Computational redesign of an antibody Fv against the copper chaperone CopZ

The target is the copper chaperone CopZ from an unclassified Desulfotomaculum, and the sequence used here may be one domain of it: MAGQQTISLKVSGMSSMHCRAAVQDALTGIAGVKFAEVNLDQGKATVVFDPEVATVDKMREAIKQSGFEVV
The binder is an antibody Fv, with heavy chain H and light chain L, and it starts as: VH: EVQLQQSGPELVKPGASVKMSCKASGYDFIYYAMHWNKQSHGKSLEWIGYISPYFGYTGYNHKFKGKATLTVDKSSSTAYMDVRTLTSEDSAVYYCGRLDRGFRLYWGQGTTLTVSS VL: DVLMTQTPLSLPVSLGDQASISCRSSQTLLTRNGFTALEWYLQKPGQSPKLLIYKLSDRASGVPDRFSGSGSGTDFTLKISRVEAEDLGVYYCFQDYQMPLTFGGGTKLEIK

A model of the two together, with the target as the first chain:
Amino acid sequence: MAGQQTISLKVSGMSSMHCRAAVQDALTGIAGVKFAEVNLDQGKATVVFDPEVATVDKMREAIKQSGFEVV
Amino acid sequence: EVQLQQSGPELVKPGASVKMSCKASGYDFIYYAMHWNKQSHGKSLEWIGYISPYFGYTGYNHKFKGKATLTVDKSSSTAYMDVRTLTSEDSAVYYCGRLDRGFRLYWGQGTTLTVSS
Amino acid sequence: DVLMTQTPLSLPVSLGDQASISCRSSQTLLTRNGFTALEWYLQKPGQSPKLLIYKLSDRASGVPDRFSGSGSGTDFTLKISRVEAEDLGVYYCFQDYQMPLTFGGGTKLEIK
Repeated sequence: MAGQQTISLKVSGMSSMHCRAAVQDALTGIAGVKFAEVNLDQGKATVVFDPEVATVDKMREAIKQSGFEVV
Repeated sequence: EVQLQQSGPELVKPGASVKMSCKASGYDFIYYAMHWNKQSHGKSLEWIGYISPYFGYTGYNHKFKGKATLTVDKSSSTAYMDVRTLTSEDSAVYYCGRLDRGFRLYWGQGTTLTVSS
Repeated sequence: DVLMTQTPLSLPVSLGDQASISCRSSQTLLTRNGFTALEWYLQKPGQSPKLLIYKLSDRASGVPDRFSGSGSGTDFTLKISRVEAEDLGVYYCFQDYQMPLTFGGGTKLEIK
């Protein structure tokens, strides 16, 4: 159970609740991600994940493919 | 079936605070933001803010910062809104609403707040 | 803040009439993803608001095809091709383009 981490990624281009939902769905769809939640005010996504399964690079790619930029 | 059950009407004096609730059922509470809206008599709806349940992230309409505070209790699937320093201008019906993928399909029935001397 | 201006404030109709409700935003609601973050809600007397239209022109589930949304940029229209008694109430436009999310002032659809 030592394989769980939390990270925050800065994400630009999120201005609406539609954007929040899209980013959250993209992140929670990654194997090894337990949960993700978007803070629109701070322009960030916070991800709880197993680092032996999920990588930050996969998270960045999923956000980019959803139409947003990881800063 | 998705349901949002709001707490009953409140009659309070100016200067007091009130905390109203919105109990959710029929869906996984932590996966959806909860929004709050105000409808004053004879006026349109005003968006107050949202809360994301897992980490408690909030976003507020600047007009309501310092006036309203949004919280959740994940274990009871209940969202709360605390409105402080009440004046007659706070008298309104307050709605909670769950967002779904860019839809606001489910609204609570509303809580009527009356602020009167 | 994005200002949403609705006209008219009141729209008296006879059943079976076509109705048209206008909404204007103070800035574009067209997102970089190519959709317009404009929604329409109906609040019937004594009820909570209900979603009719999202993304400018998409009808929500269960909404009859006599409701249509259209527009461009900053000017938007909700049309009802044949008004029925169940359509009476107050209509609100709403933007989800940026926070704070904002509603129009409302248009009351009522019988002449």
Every structure and every ranking described below is a computed estimate, and only experiments could confirm that any of these designs binds.

The first mutant carries one substitution, H: tyrosine 57 to serine. Residues are counted straight along each chain as shown, and this one lies in CDR-H2. In the starting design H:Tyr57 lies across target residues Glu37, Val38, Asn39, Lys44 and Thr46, and its side chain hydrogen-bonds to Thr46. The mutant ranks far lower than the starting design, which remains the running best. The model does not settle on a trustworthy pose for it, so there are no new contacts to read. A likely reason is size: serine is polar but small, and cannot cover the surface that the tyrosine ring covers.

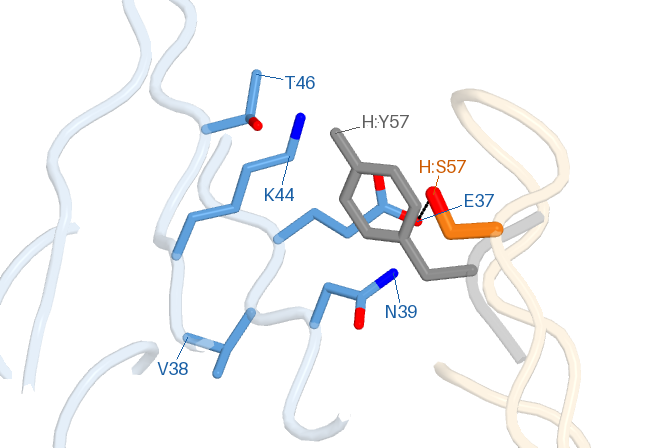
Close-up of H: tyrosine 57 to serine, with the old side chain in gray, the new one in orange and target residues Glu37, Val38, Asn39, Lys44 and Thr46 in blue. The close-ups each come from a single predicted structure, whose polar contacts are dashed; the description keeps to bonds found in a majority of the models.

The next mutant moves to the light chain, with L: arginine 32 to glutamate in CDR-L1. In the running best L:Arg32 makes only slight contact with the target, near Gly13. This substitution comes out behind in the prediction, and the running best is unchanged. The predicted complex is too uncertain to say what the glutamate touches. The swap reverses the side chain's charge, which may matter, but the slight contact seen beforehand does not explain the result.

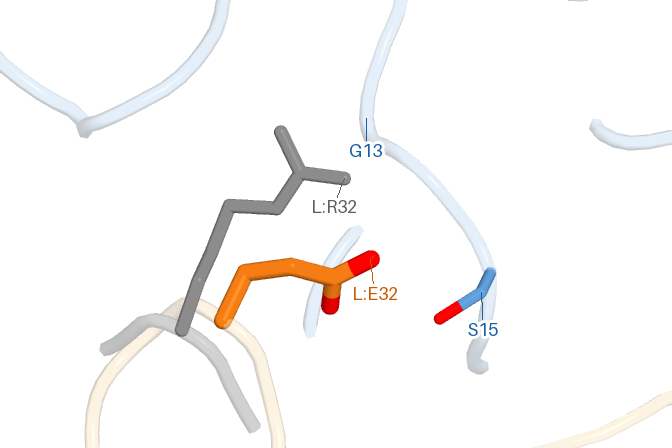
Close-up of L: arginine 32 to glutamate, the mutant laid onto the earlier design's pose, with target residues Gly13 and Ser15.

Back in CDR-H2, the substitution is H: tyrosine 54 to lysine. H:Tyr54 rests against target Phe35, and its own backbone hydrogen-bonds to Glu37. The lysine mutant ranks far lower, so tyrosine stays at 54 in the running best. Again no reliable arrangement emerges from the model. The probable cost is the aromatic ring: lysine puts a flexible, charged chain where a ring had been resting against a phenylalanine. The nearby negative charge of Glu37 does not appear to make up for that.

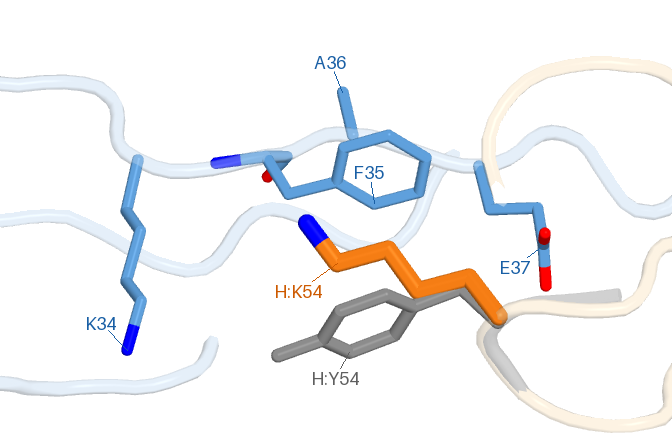
Close-up of H: tyrosine 54 to lysine, the mutant laid onto the earlier design's pose, with target residues Lys34, Phe35, Ala36 and Glu37.

Also in CDR-H2, the next mutant has H: tyrosine 50 to leucine. In the running best H:Tyr50 packs against target Met17 and Leu40, and its side chain hydrogen-bonds to the backbone of Leu40. With leucine the design ranks lower, and the running best is kept. The pose cannot be relied on, so the fate of those contacts is unknown. Leucine is greasy enough to suit methionine and leucine neighbors, but it is smaller than tyrosine and cannot form a side-chain hydrogen bond, which plausibly accounts for the drop.

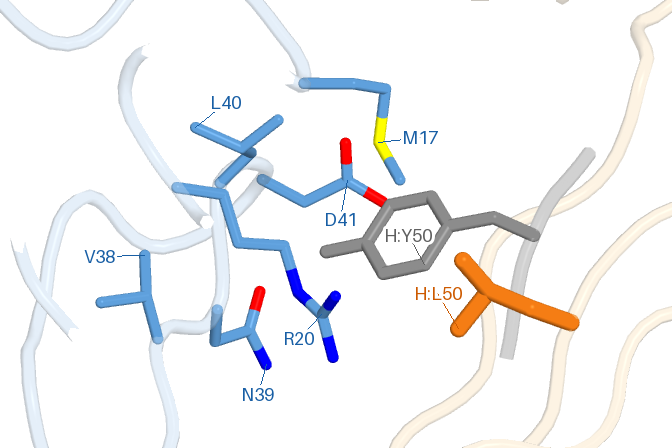
Close-up of H: tyrosine 50 to leucine, with target residues Met17, Arg20, Val38, Asn39, Leu40 and Asp41.

Position 57 of the heavy chain comes up again, this time as H: tyrosine 57 to lysine. The tyrosine being replaced is the one that spans Glu37, Val38, Asn39, Lys44 and Thr46 and bonds to Thr46. The lysine mutant ranks far lower than the running best, which does not change. As with serine, the model gives no dependable view of the new side chain. Lysine is long, so length alone does not seem to replace the tyrosine; the loss of its broad aromatic face is the likelier problem.

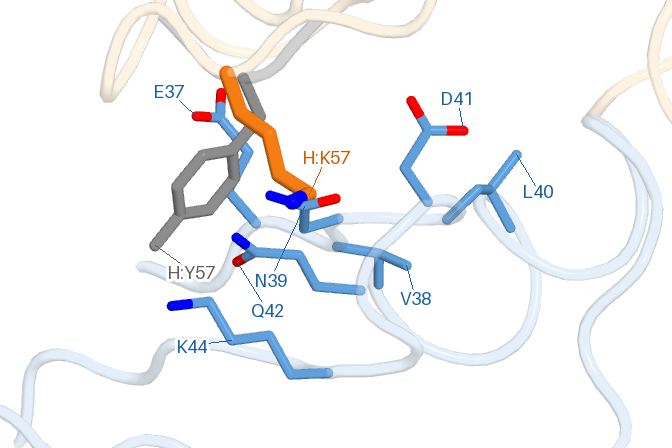
Close-up of H: tyrosine 57 to lysine, the mutant laid onto the earlier design's pose, with target residues Glu37, Val38, Asn39, Leu40, Asp41, Gln42 and Lys44.

In CDR-L3, the substitution is L: aspartate 96 to lysine. L:Asp96 is richly connected in the running best: its backbone hydrogen-bonds to target Ser16, while its side chain bonds to the backbone of Met17 and to His18, which it also packs against. The mutant comes out behind in the prediction, and aspartate is retained. This time there is a pose to read. The lysine makes only glancing contact with Met17 and His18, and the heavy chain shifts as well. H:Ser52 now hydrogen-bonds to Glu37, H:Tyr54 reaches Val48 and H:Phe55 reaches Phe35, but H:Tyr50 loses Leu40, and the backbone bonds from H:Tyr54 and H:Phe55 to Glu37 disappear. The simplest inference is that lysine, with the opposite charge, cannot take over aspartate's hydrogen bonds around His18.

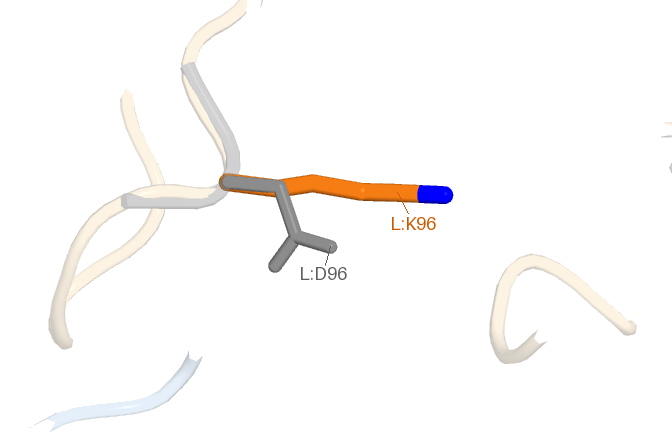
Close-up of L: aspartate 96 to lysine, the old binder laid onto the new pose, with no target residue close enough to be drawn.

The next mutant tests CDR-H1 with H: tyrosine 31 to threonine. H:Tyr31 packs against target Phe35 in the running best. The prediction places this mutant level with the running best, and the tyrosine is kept. Threonine no longer reaches Phe35 and only grazes Gln24. Since losing the ring changes so little here, this tyrosine's contact with Phe35 probably contributes little to the predicted binding.

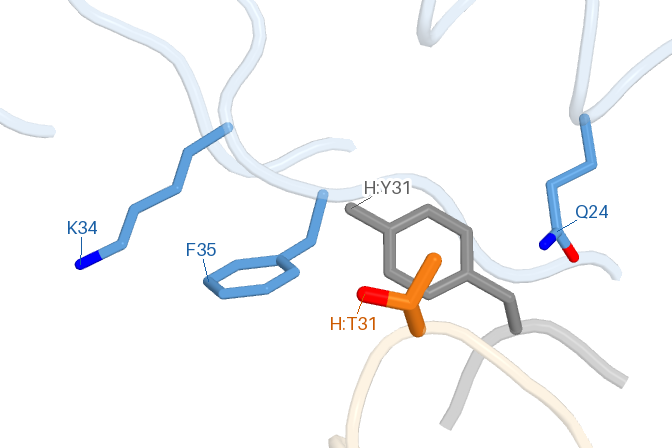
Close-up of H: tyrosine 31 to threonine, with target residues Gln24, Lys34 and Phe35.

In CDR-H2 once more, the substitution is H: serine 52 to lysine. H:Ser52 hydrogen-bonds to target Arg20 and packs against Glu37. The lysine mutant ranks far lower, and serine remains in the running best. No trustworthy pose comes with it. Lysine is much bulkier than serine and carries the same charge as Arg20, so crowding, repulsion or both could be at work; this mutant alone cannot separate them.

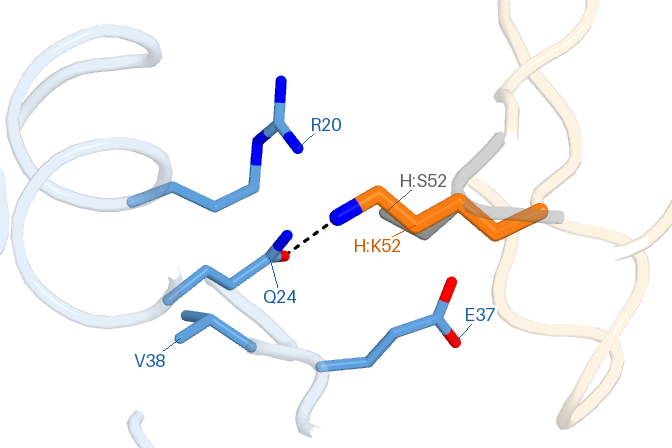
Close-up of H: serine 52 to lysine, with target residues Arg20, Gln24, Glu37 and Val38.

Position 31 of the heavy chain returns with H: tyrosine 31 to arginine. As before, the tyrosine's contact is with target Phe35. This mutant comes out ahead in the prediction and becomes the running best, so H:Arg31 is carried forward. The packing on Phe35 is gone, and the backbone of H:Arg31 now hydrogen-bonds to Gln24. Elsewhere, H:Tyr54 gains packing on Glu37, and the side chain of L:Asp96 bonds to the backbone of His18. None of the listed contacts comes from the arginine side chain itself, so the contacts do not show why arginine is favored where threonine made no difference.

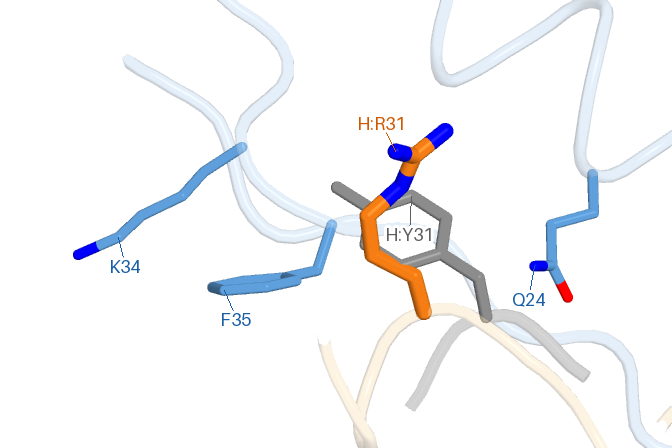
Close-up of H: tyrosine 31 to arginine, with target residues Gln24, Lys34 and Phe35.

On this new background, the next mutant carries H: tyrosine 54 to leucine. H:Tyr54 now packs against both Phe35 and Glu37 of the target, and its backbone still hydrogen-bonds to Glu37. Leucine ranks lower, though not by the wide margin seen with lysine, and the running best keeps its tyrosine. The leucine holds on to the same listed contacts, backbone bond included. What it lacks is the aromatic ring and its hydroxyl group, so the quality of the packing on Phe35 may be what suffers, even though the contacts themselves look unchanged.

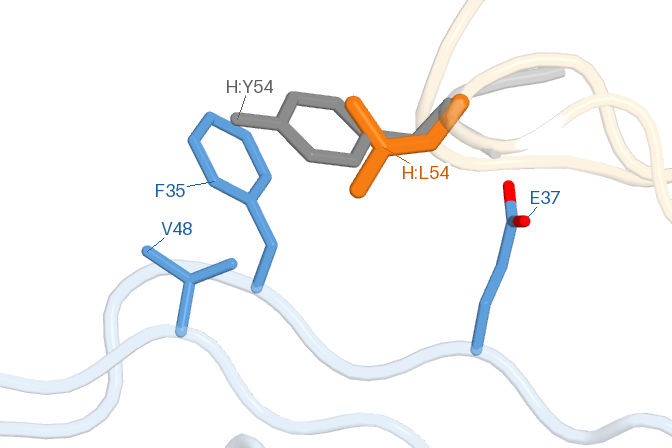
Close-up of H: tyrosine 54 to leucine, with target residues Phe35, Glu37 and Val48.

Next comes H: serine 52 to glycine. In the current running best H:Ser52 packs against target Glu37, and its earlier bond to Arg20 is no longer present. The glycine mutant comes out ahead, and H:Gly52 joins H:Arg31 in the running best. Glycine itself does little more than sit near Arg20 and Glu37. The change shows up in its neighbors: the backbones of H:Gly56 and H:Tyr57 now hydrogen-bond to Glu37, while H:Arg31 loses its backbone bond to Gln24 and H:Tyr54 loses its packing on Glu37. With no side chain, glycine takes up less room and leaves the backbone more flexible, which may let the loop settle closer to Glu37.

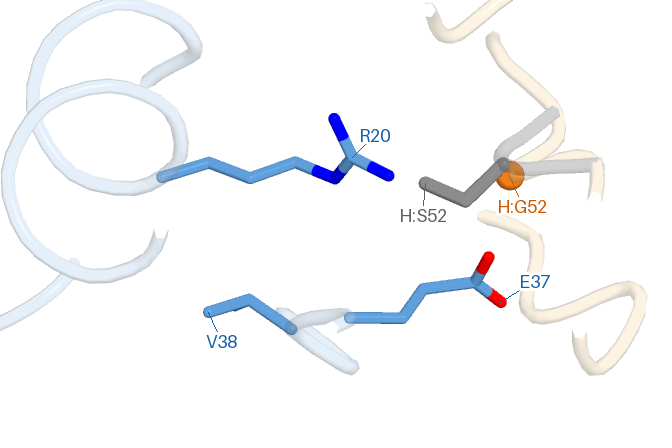
Close-up of H: serine 52 to glycine, with target residues Arg20, Glu37 and Val38.

The following mutant has H: isoleucine 30 to leucine, in CDR-H1. H:Ile30 lies at the edge of the interface, with a light touch on target Phe35. The outcome is a near tie, and isoleucine stays. Leucine packs a little more fully on Phe35, yet the ranking hardly responds. The two side chains are equally greasy and nearly the same size, so a small effect is unsurprising.

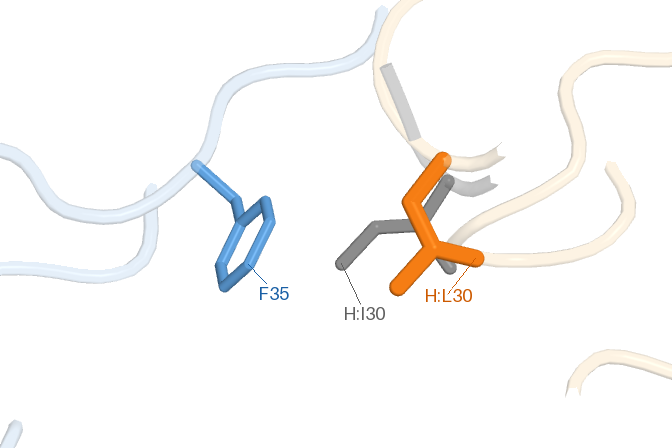
Close-up of H: isoleucine 30 to leucine, with target residue Phe35.

On the light chain, the substitution is L: threonine 31 to aspartate, in CDR-L1. L:Thr31 packs against target His18. This mutant, too, ranks about even with the running best, which goes forward unchanged. The aspartate gives up the packing and hydrogen-bonds to His18 instead. One modest interaction appears to be exchanged for another, with no net gain in the prediction.

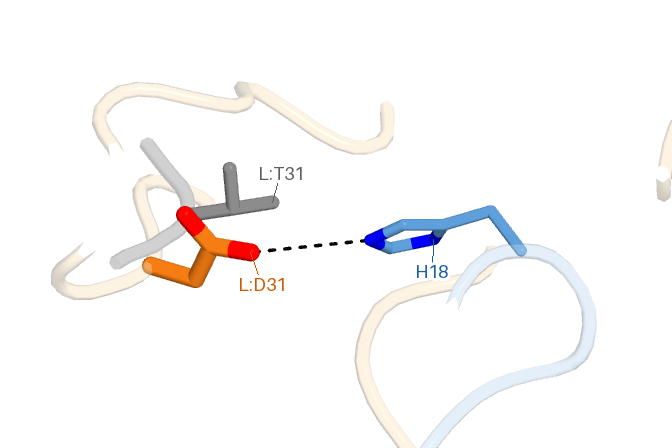
Close-up of L: threonine 31 to aspartate, with target residue His18.

Lysine is now tried again at heavy-chain position 57, on the improved background: H: tyrosine 57 to lysine. Here H:Tyr57 packs against Glu37, Asn39, Lys44 and Thr46 of the target, its side chain bonds to Thr46, and its backbone bonds to Glu37. The mutant ranks far lower, as it did on the starting design, and the running best stands. This time the pose can be read. Lysine keeps only the packing on Asn39, and the backbone bond from H:Gly56 to Glu37 is lost too. New backbone bonds from H:Arg31 to Gln24 and from H:Thr58 to Asn39 do not compensate. The lost aromatic surface again fits the result, and a positive charge brought near Lys44 may add to the cost.

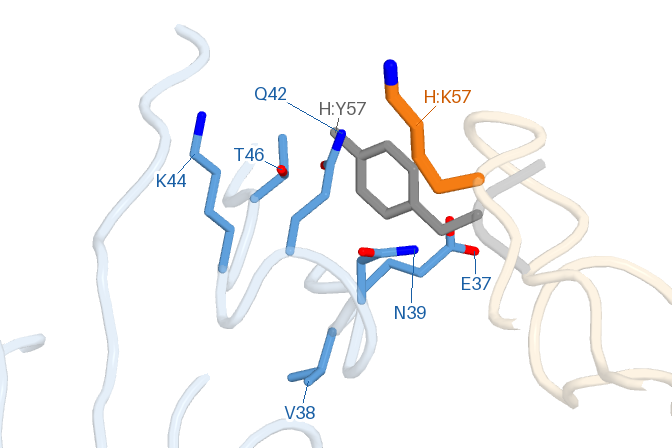
Close-up of H: tyrosine 57 to lysine on the updated design, with target residues Glu37, Val38, Asn39, Gln42, Lys44 and Thr46.

The opposite charge is examined with H: tyrosine 57 to aspartate, replacing the same tyrosine and the same set of contacts. The aspartate mutant also ranks far lower, and tyrosine is retained. Aspartate packs only on Asn39 and sits close to Glu37, which has the same negative charge. H:Gly56 again loses its backbone bond to Glu37, while H:Arg31 regains its own to Gln24. Repulsion from Glu37 probably adds to the loss of the ring.

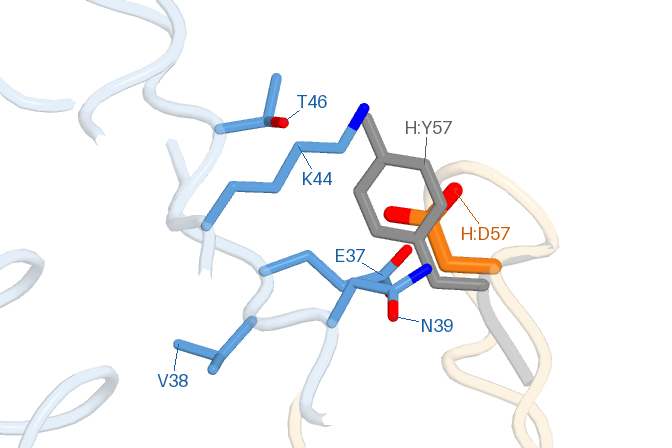
Close-up of H: tyrosine 57 to aspartate, with target residues Glu37, Val38, Asn39, Lys44 and Thr46.

A larger positive side chain follows at the same place, H: tyrosine 57 to arginine, and once more it displaces the tyrosine's packing and its bonds to Thr46 and Glu37. It ranks far lower, and the running best does not move. Arginine does keep a hydrogen bond to Thr46 and packing on Asn39, and H:Thr58 gains a backbone bond to Asn39. However, H:Phe55 loses Val48, H:Gly56 loses its bond to Glu37, and the salt bridge from H:Arg101 to Asp25 is gone. Keeping the bond to Thr46 is evidently not enough in the model, which points back to the tyrosine's wider packing.

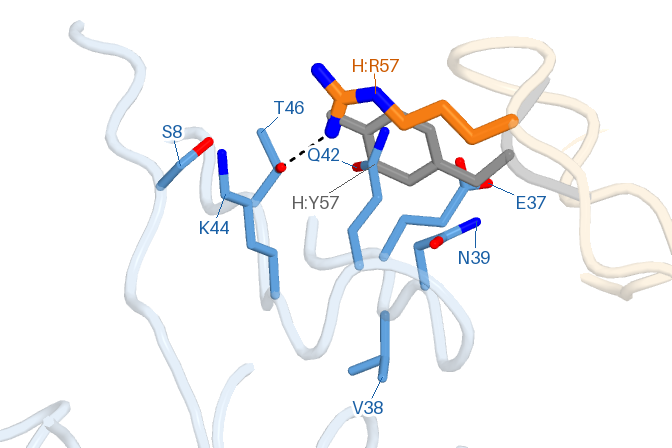
Close-up of H: tyrosine 57 to arginine, with target residues Ser8, Glu37, Val38, Asn39, Gln42, Lys44 and Thr46.

The next mutant puts a large side chain at the glycine position, H: glycine 52 to methionine. H:Gly52 has only faint contact with Arg20 and Glu37. The mutant ranks far lower, and glycine is kept. Methionine does pack on both Arg20 and Glu37, H:Tyr54 regains Glu37, and the backbone of H:Arg31 bonds to Gln24. In exchange, H:Tyr50 loses Arg20, H:Tyr54 loses Val48 and H:Gly56 loses its backbone bond to Glu37. Methionine has no charge, so bulk is the likely trouble: the side chain finds contacts of its own while the loop around it gives up others.

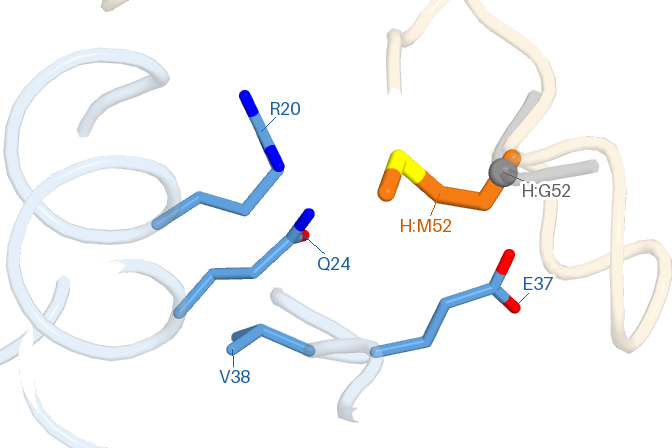
Close-up of H: glycine 52 to methionine, with target residues Arg20, Gln24, Glu37 and Val38.

In CDR-L1, the substitution is L: asparagine 33 to phenylalanine. L:Asn33 does very little in the running best beyond brushing against target Ser66. The phenylalanine mutant comes out ahead and becomes the running best. Its ring packs against His18, Cys19, Ala22 and Phe68, and neighboring L:Arg32 now packs on Phe68 as well. There are losses on the heavy chain: H:His35 no longer packs on Met17, the side chain of H:Tyr50 loses its bond to the backbone of Leu40, and H:Tyr54 loses Val48. A large aromatic side chain suits this mostly nonpolar patch better than a small polar one, and that gain appears to outweigh the losses.

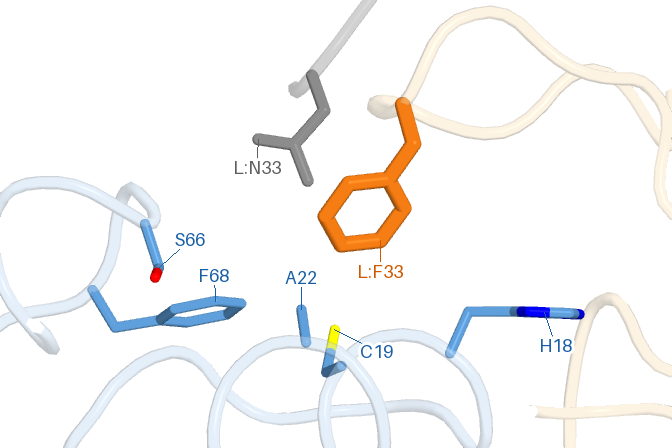
Close-up of L: asparagine 33 to phenylalanine, with target residues His18, Cys19, Ala22, Ser66 and Phe68.

That mutant is the best design overall. It differs from the starting design by H: tyrosine 31 to arginine, H: serine 52 to glycine and L: asparagine 33 to phenylalanine, and it ranks far higher than the start in the prediction. Its sequence is: VH: EVQLQQSGPELVKPGASVKMSCKASGYDFIRYAMHWNKQSHGKSLEWIGYIGPYFGYTGYNHKFKGKATLTVDKSSSTAYMDVRTLTSEDSAVYYCGRLDRGFRLYWGQGTTLTVSS VL: DVLMTQTPLSLPVSLGDQASISCRSSQTLLTRFGFTALEWYLQKPGQSPKLLIYKLSDRASGVPDRFSGSGSGTDFTLKISRVEAEDLGVYYCFQDYQMPLTFGGGTKLEIK

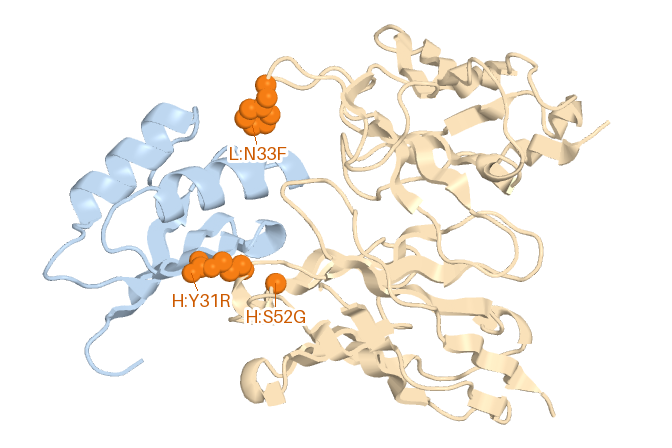
The whole final complex, with the target in pale blue, the binder in pale orange and the side chains that differ from the start shown as orange spheres.

Taken together, the predictions favor a binder that grips this target from two sides. On the heavy chain, CDR-H2 lies along the strand residues from Phe35 to Asn39 and their neighbors Lys44 and Thr46. Position 57 calls for tyrosine: serine, lysine, aspartate and arginine all rank far lower, so neither charge nor a lone hydrogen bond replaces its broad ring. Position 54 also favors tyrosine, beside Phe35; leucine costs something and lysine a great deal. At position 50, tyrosine is preferred to leucine, the only alternative tried. Position 52 wants to be as small as possible. Glycine ranks above serine, while lysine and methionine rank far below the designs they were tried in, so bulk should be avoided there even when it adds contacts.

On the light chain, position 33 favors a large aromatic side chain that can cover His18, Cys19, Ala22 and Phe68. Position 96 favors aspartate, which bonds to His18, over lysine. Position 32 is better left as arginine than changed to glutamate; in the final model its side chain bonds to the backbone of Gly67 and packs on Phe68.

CDR-H1 is more forgiving. Arginine at position 31 is preferred to tyrosine, for reasons the contacts leave open, while threonine there and leucine at position 30 change little. Aspartate at light-chain position 31 is similarly neutral. Glycine 52 and phenylalanine 33 were each tested only on designs that already held the earlier gains, so their benefit in other backgrounds is less certain. For further work, the predictions favor keeping the CDR-H2 tyrosines, leaving position 52 bare, and seeking nonpolar or aromatic contact around His18 and Phe68.